# A minibinder along the C-terminal helix of RaiA

The target is ribosome-associated translation inhibitor RaiA, from the Bacteroidota/Chlorobiota group: MNITIQGTNLELTPELRAFVEEKLQDTLPAFGKMNLDPVRFAIELERTSNHHRKDEMLYRAEANVSVPGRLIRVEETSPDLQQAIVKMKETLFREVRTWREKQIDRKRQGAREAKALFNNREEE

The starting binder has 93 residues: DRRERRFIRELYDVFYEIVDAFYDLARRFRRAYRRNNRSKARRYLRAAGRLLALFRSLFEDYDDDGLRDIMNQYAPFLERVYRRLERLVRRAQ

Predicted complex (target, then binder):
């Protein structure tokens, strides 16, 4: 599993890295039987500045996952860093599953287009 | 997992759709070739190439033993048919 983790305005402790990696492993079932060798996970964790008038969210967890034909980007925020990471993982799981199901449709469409090259129109 | 089993069955369905289309293509190619229809023969060769690429993508994108076994069973045959069609088109030039 190819994982990179970057942090902005926060400390990337070994415990935090392990937690992120564990949650990313929880997404692997969404990939099913896919070849994961080309898949890359780029994780960004950020503590956002807190303005006294606009204090909404303190932590952002973002995943950029490179899959065949697409970059899947998800982002979640929470006042709690671990919660942001768990939400990010849950959203990533759903997005990967949706992407996989669309892959079957794309392959069927490709087969139909190839058939159209020899099945269109009345032959002789 | 029920969802994964359904997904794998759909992949097998697409695989067999590709193989069926390839057999149909081979029949149509032979007909066009006998009638010296170069335009149809070239079109059928392009279709065969696209089907072969789709066939290979099922193997490369998925790590499934059953699909891999079927792929290995069919791949040499489909590739030989494609190369034969390609040679016939070149000779007709």
């Amino acid at each position: 599993m190819n994982i990179t983790i970057q942090g902005t305005n926060l400390e990337l402790t070994p415990e935090l890295r392990a937690f992120v990696e564990e949650k990313l492993q929880d997404t692997l079932p969404a990939f099913g039987k896919m070849n994961l060798d080309p898949v890359r996970f780029a994780i960004e964790l950020e503590r956002t500045s807190n303005h006294h008038r606009k204090d909404e969210m303190l932590y952002r967890a973002e995943a950029n996952v490179s899959v065949p034909g697409r970059l899947i980007r998800v982002e979640e925020t929470s006042p709690d860093l671990q919660q942001a990471i768990v939400k990010m993982k849950e959203t990533l799981f759903r997005e990967v599953r949706t992407w996989r199901e669309k892959q079957i449709d794309r392959k069927r469409q490709g087969a139909r287009e190839a058939k159209a090259l020899f099945n269109n129109r009345e032959e002789e | 997992d029920r969802r994964e089993r359904r997904f794998i069955r759909e992949l097998y369905d697409v695989f067999y759709e590709i193989v069926d289309a390839f057999y149909d293509l081979a029949r149509r190619f032979r007909r066009a070739y006998r009638r010296n229809n170069r335009s149809k023969a070239r079109r059928y060769l392009r279709a065969a190439g696209r089907l072969l690429a789709l066939f290979r993508s099922l193997f490369e994108d998925y790590d499934d033993d059953g699909l891999r076994d079927i792929m290995n069973q069919y791949a040499p045959f489909l590739e030989r048919v494609y190369r034969r069609l390609e040679r016939l088109v070149r000779r007709a030039q």

The site is mainly a helical stretch of RaiA from R97 to F118, rich in lysine and arginine, with nonpolar surface at I104, A111, A114, L117 and F118. A target loop, G32 to N35, lies beside one end. The binder lays its helices 1 and 2 along this stretch.

All structures here are modeled, and every verdict on binding is a prediction from them, with nothing measured. Mutations are always in the binder, and each variant is made from and compared with the running best, initially the starting design.

## The target loop and the F118 patch

E4Q removes the charge from a helix 1 glutamate that pairs with target R100, rests against G32 and hydrogen-bonds to the K33 backbone. Predicted binding is weaker. The variant cannot be placed reliably, but since glutamine keeps the size and can still hydrogen-bond, the lost salt bridge is the likely cost.

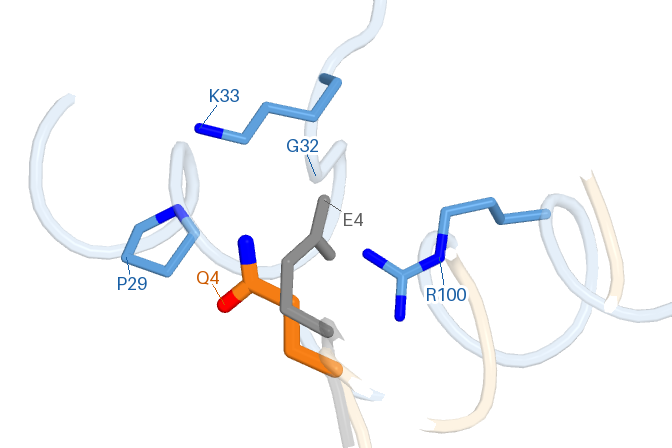
E4Q near target G32, K33 and R100, with the old side chain gray, the new one orange and target residues blue. Dashes in these pictures mark polar contacts in a single prediction; the text goes by what most predictions agree on, which may be fewer bonds.

Y62H shrinks a ring in the loop after helix 2, where tyrosine leans on target M34. The mutation is predicted to be tolerated, and is not kept. Histidine only grazes target K33 and R100, which suggests that the M34 contact contributes little.

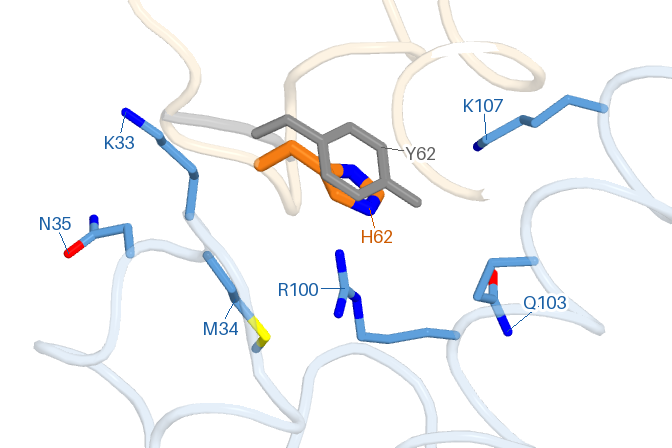
Y62H beside target K33, M34 and R100.

Y44E+D64K puts an acid in place of the helix 2 tyrosine lying against target F118, and reverses the charge of a loop residue touching target K33. Predicted affinity decreases sharply, leaving no trustworthy pose. Lost aromatic packing and repulsion between lysines are both plausible causes.

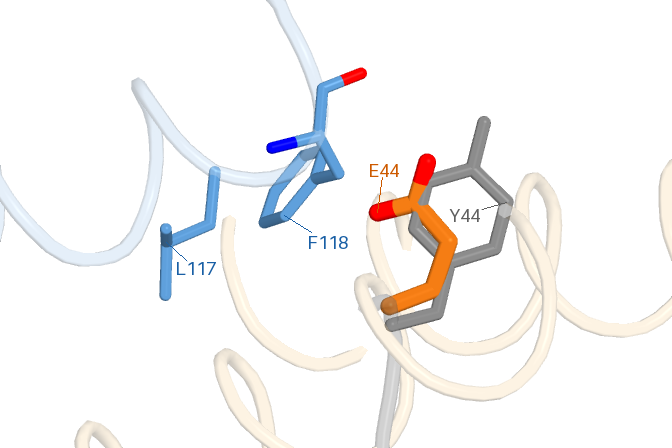
Y44E overlaid on the earlier pose, near target L117 and F118.

E10D+A21V alters two helix 1 residues, which touch target I104 and K115 respectively. Predicted binding is essentially unchanged, so the running best stands. Both contacts survive, V21 also reaches target F118, and binder E17 meets target A111. However, binder A47 leaves target L117 and F118, and binder R28 loses its hydrogen bond to target N119, so gains and losses may cancel.

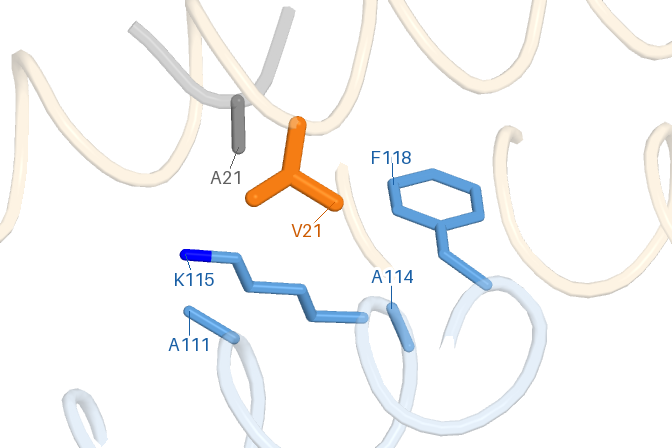
A21V among target A111, A114, K115 and F118.

## The nonpolar stripe and its polar flanks

E4D+L51W shortens the acid paired with target R100 and enlarges the helix 2 leucine sitting on target A114. The pair is predicted to be severely damaging, and its placement is uncertain. Aspartate may fall short of the arginine, or tryptophan may be too bulky where the helices meet.

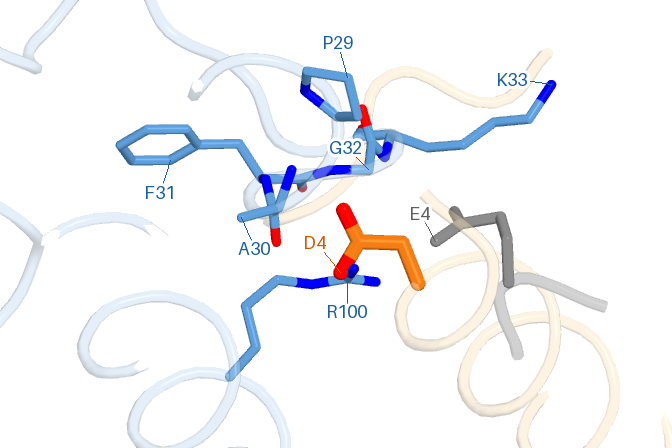
E4D superposed on the earlier pose, with target G32, K33 and R100.

In A21S+R43S, serines replace the alanine against target K115 and a helix 2 arginine that lies on target L117 and hydrogen-bonds to its backbone. Predicted affinity decreases. There is no dependable model, but serine probably cannot span the arginine's distance, and a hydroxyl may suit the packing at binder position 21 poorly.

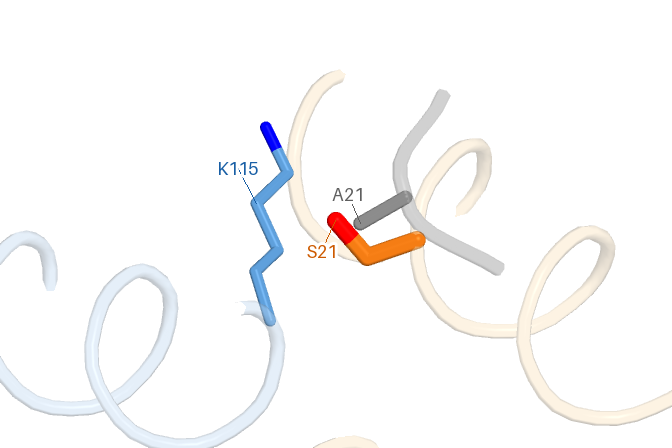
A21S next to target K115.

Y44K changes only the tyrosine on target F118. Predicted binding is weaker, with no well-defined complex. This points to a role for the tyrosine itself: its ring presumably covers the nonpolar patch in a way that neither lysine nor the earlier glutamate can.

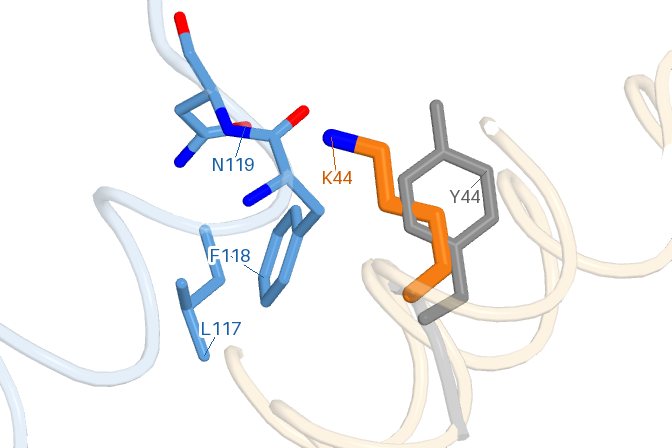
Y44K laid onto the earlier pose, beside target L117, F118 and N119.

A21P+R43K mutates the alanine touching target K115 and the arginine bonded to the target L117 backbone. It is predicted to be damaging, and the binder's position is unresolved. Proline may distort helix 1, while lysine keeps the charge but may miss arginine's hydrogen-bond geometry.

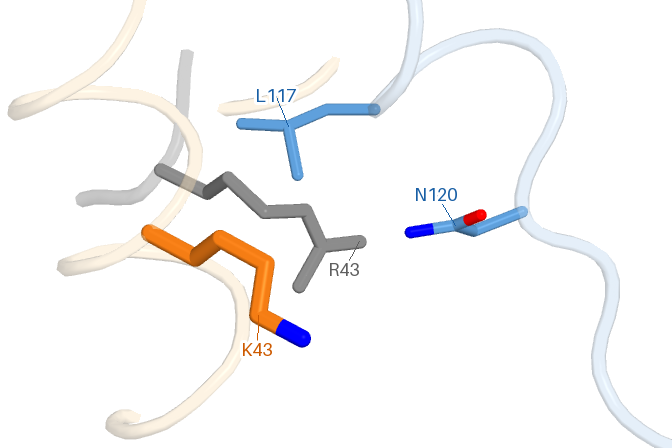
R43K near target L117 and N120.

E4I+R35L makes two helix 1 positions hydrophobic: the partner of target R100, and an arginine with no lasting target contact. Predicted affinity decreases, and no reliable pose emerges. R35L may contribute, but every replacement of binder E4 fits a need for both negative charge and reach.

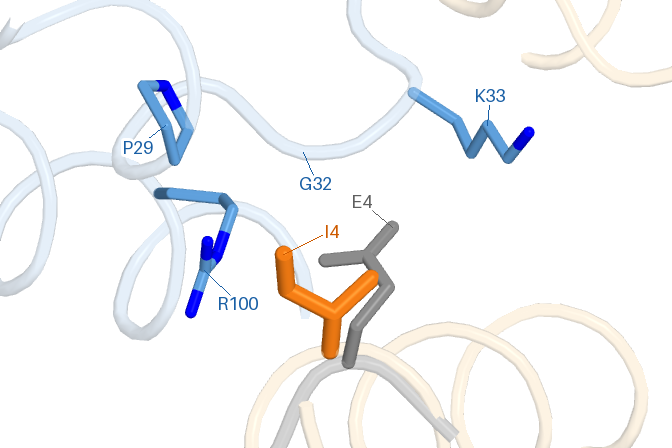
E4I with target G32, K33 and R100.

On helix 2, L51K+S57W replaces the leucine on target A114 and a serine hydrogen-bonded to target K107. The result is weaker predicted binding, without interpretable contacts. Lysine would bring charge onto nonpolar surface of an already basic helix, and tryptophan would trade a compact hydrogen-bond partner for bulk. Either could be responsible.

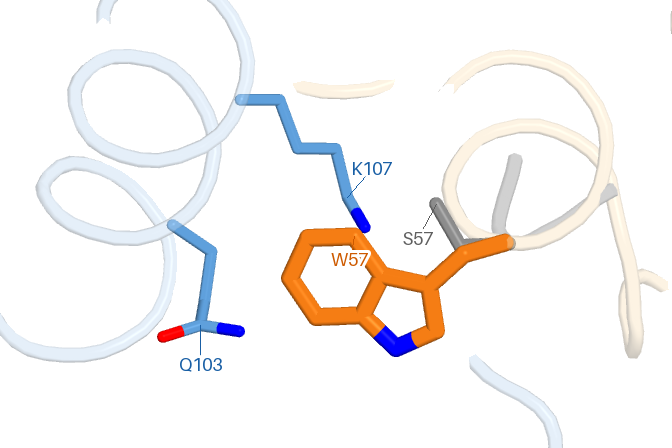
S57W overlaid on the earlier pose, near target Q103 and K107.

## The two ends of the site

R3K+D24R changes both ends of helix 1. Binder R3 forms a salt bridge with target E101 while lying against the like-charged R97, and binder D24 skims target F118 and N119. The combination is predicted to be damaging. With the pose in doubt, possible causes are poorer pairing by lysine and repulsion between the new arginine and target K115.

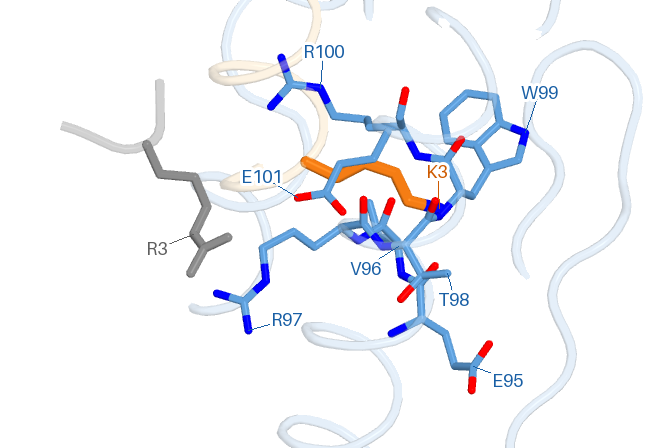
R3K superposed on the earlier pose, with target R97, R100 and E101.

D61N+D63S neutralizes two aspartates where helix 2 runs into the loop. Their backbones hydrogen-bond to those of target N35 and K33, respectively. Predicted affinity decreases, and the complex is poorly defined. The contacts do not explain this, since backbone bonds need no particular side chain.

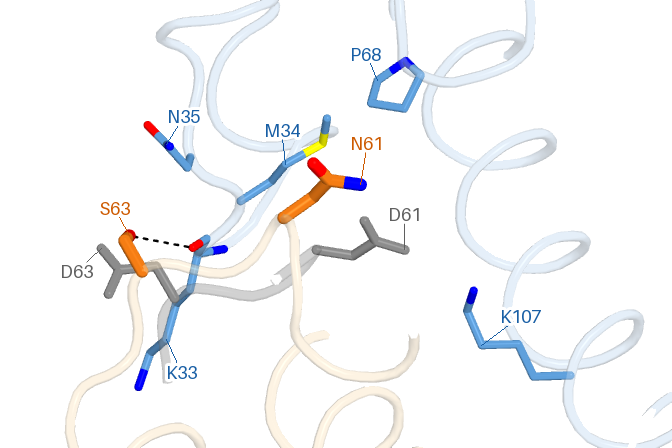
D61N+D63S beside target K33, M34 and N35.

L25V trims a helix 1 leucine resting on target F118. It is predicted to be tolerated, and the starting design remains the running best. Valine still meets the ring, which seems to suffice even though binder R28 loses its hydrogen bond to target N119.

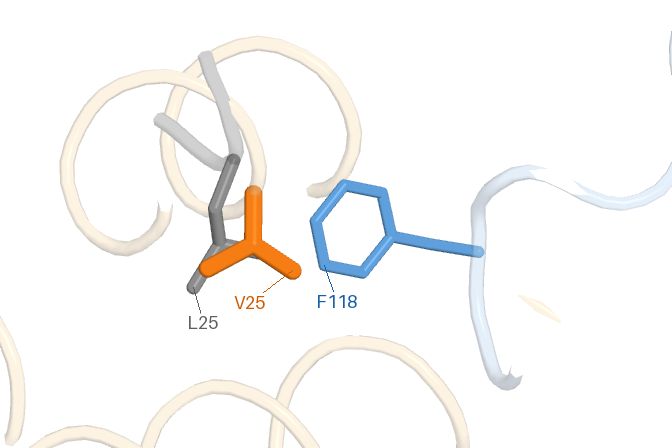
L25V against target F118.

D61L+Y62N replaces the aspartate whose backbone bonds to target N35 and the tyrosine on target M34. Predicted binding is stronger, and this variant becomes the running best. L61 now lies against target Q103, I104 and K107, while N62 has no persistent partner. Binder F7, L51 and D63 gain packing with target E101, A111 and K33, respectively. Meanwhile binder E4 releases target G32 and K33, and binder R28 loses its bond to target N119. Leucine covering I104 and the aliphatic part of K107 is the likeliest source of the gain, though neither mutation is tested alone.

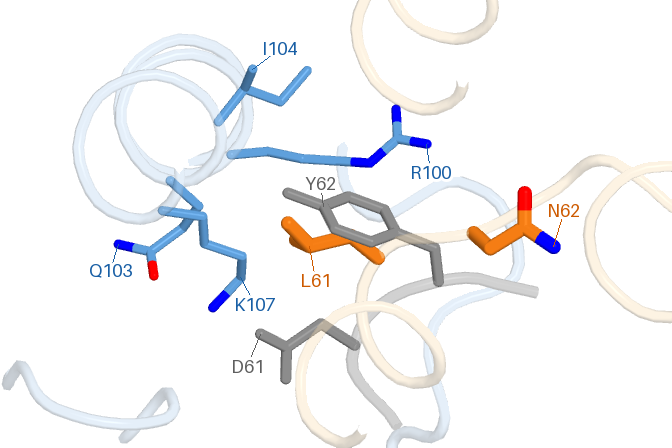
D61L+Y62N near target R100, Q103, I104 and K107, with the old binder laid onto the new pose.

## Along the helix from I104 to F118

F7L+L58N alters the helix 1 ring that spans target R100, E101 and I104, and the helix 2 leucine on target K107. Predicted affinity decreases steeply, with no credible placement. Both mutations reduce hydrophobic surface, so they probably loosen the packing on this part of the target.

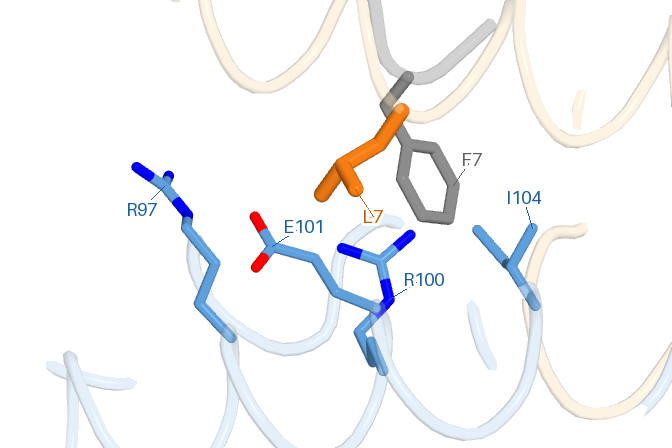
F7L among target R97, R100, E101 and I104.

E10L+E17S removes two helix 1 acids, the first touching target I104 and the second brushing target R108, A111 and R112. Predicted binding is much weaker. No pose can be trusted, but losing two negative charges opposite such a basic helix may outweigh any packing that leucine offers.

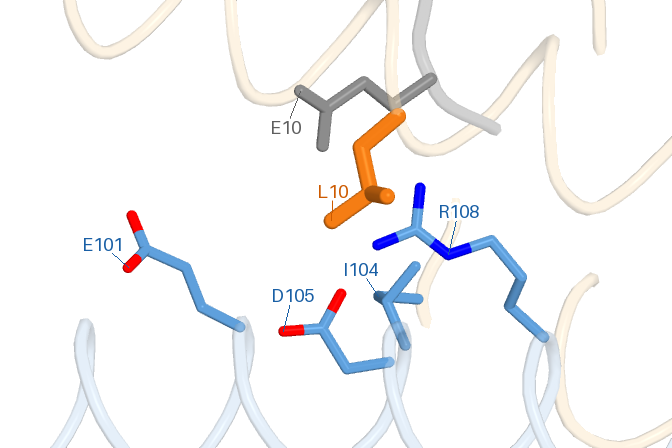
E10L near target I104, D105 and R108.

D24L+L54D exchanges residue types between the helices. The aspartate barely reaches target F118, while the leucine covers target K107, G110 and A111. The exchange is predicted to be advantageous and is carried forward. L24 settles against target K115 and F118, and D54 retains only target K107. Binder D20 gains a salt bridge to target K115, and binder E17 and A21 pack against target R108 and A111. In return, binder E10 loses its packing with target I104, as do binder R43 and A47 with target L117. Better coverage of F118 and an acid beside K107 could each help, and their shares cannot be separated.

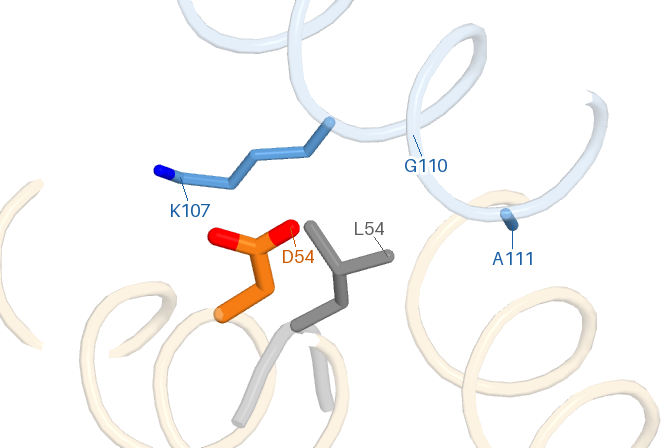
L54D beside target K107, G110 and A111.

R28N shortens and neutralizes a helix 1 arginine lying on target F118. Predicted affinity increases, and the mutation is kept. Asparagine still touches F118, and the only other change is that binder E17 stops packing against target R108, so the contacts do not account for the gain. Less positive charge facing a basic target is one possibility.

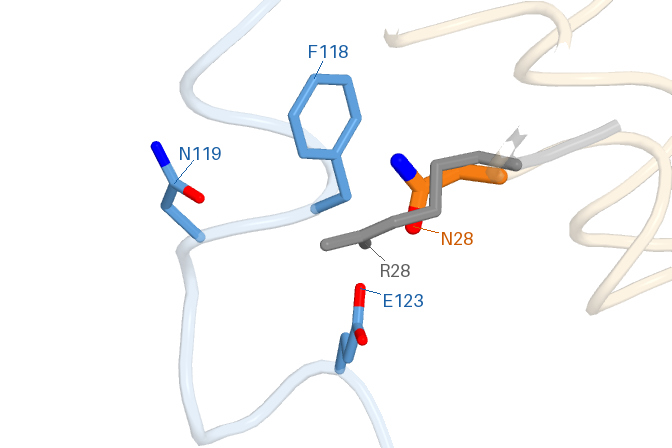
R28N with target F118, N119 and E123.

## The interface as a whole

The overall best design carries D24L+R28N+L54D+D61L+Y62N, with a confidently modeled interface and far stronger predicted binding than the start.

Its sequence is: DRRERRFIRELYDVFYEIVDAFYLLARNFRRAYRRNNRSKARRYLRAAGRLLADFRSLFELNDDDGLRDIMNQYAPFLERVYRRLERLVRRAQ

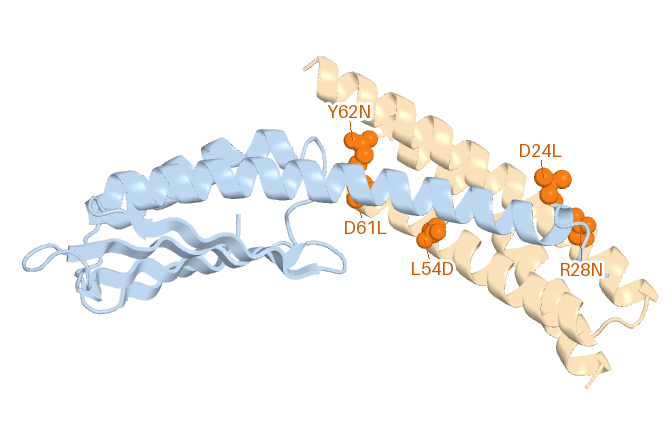
The final complex, with the target pale blue, the binder pale orange and the side chains that differ from the start as orange spheres.

The predictions favor a hydrophobic stripe along the RaiA helix. Binder F7, L11 and L61 cover target I104, binder L58 lies on target K107, and binder A21 and L51 meet the surface around target A111. At the far end, binder L24, L25 and the aromatic Y44 cover the target's L117 and F118 patch. Valine appears acceptable at binder positions 21 and 25, and position 62 seems not to need a ring.

Around that stripe they favor acids. In the final model, binder E4 pairs with target R100, E10 with target R108, E17 with target R108 and R112, and D20 with target K115. Neutral asparagine is preferred to arginine at binder position 28.

They disfavor neutralizing binder E4 or replacing Y44 with a charged residue, both supported by single mutations. On the weaker evidence of paired mutations, they also argue against removing the acids at binder positions 10 and 17, shrinking the hydrophobic surface at 7 and 58, putting bulk or charge at 51, and placing serine or proline at 21.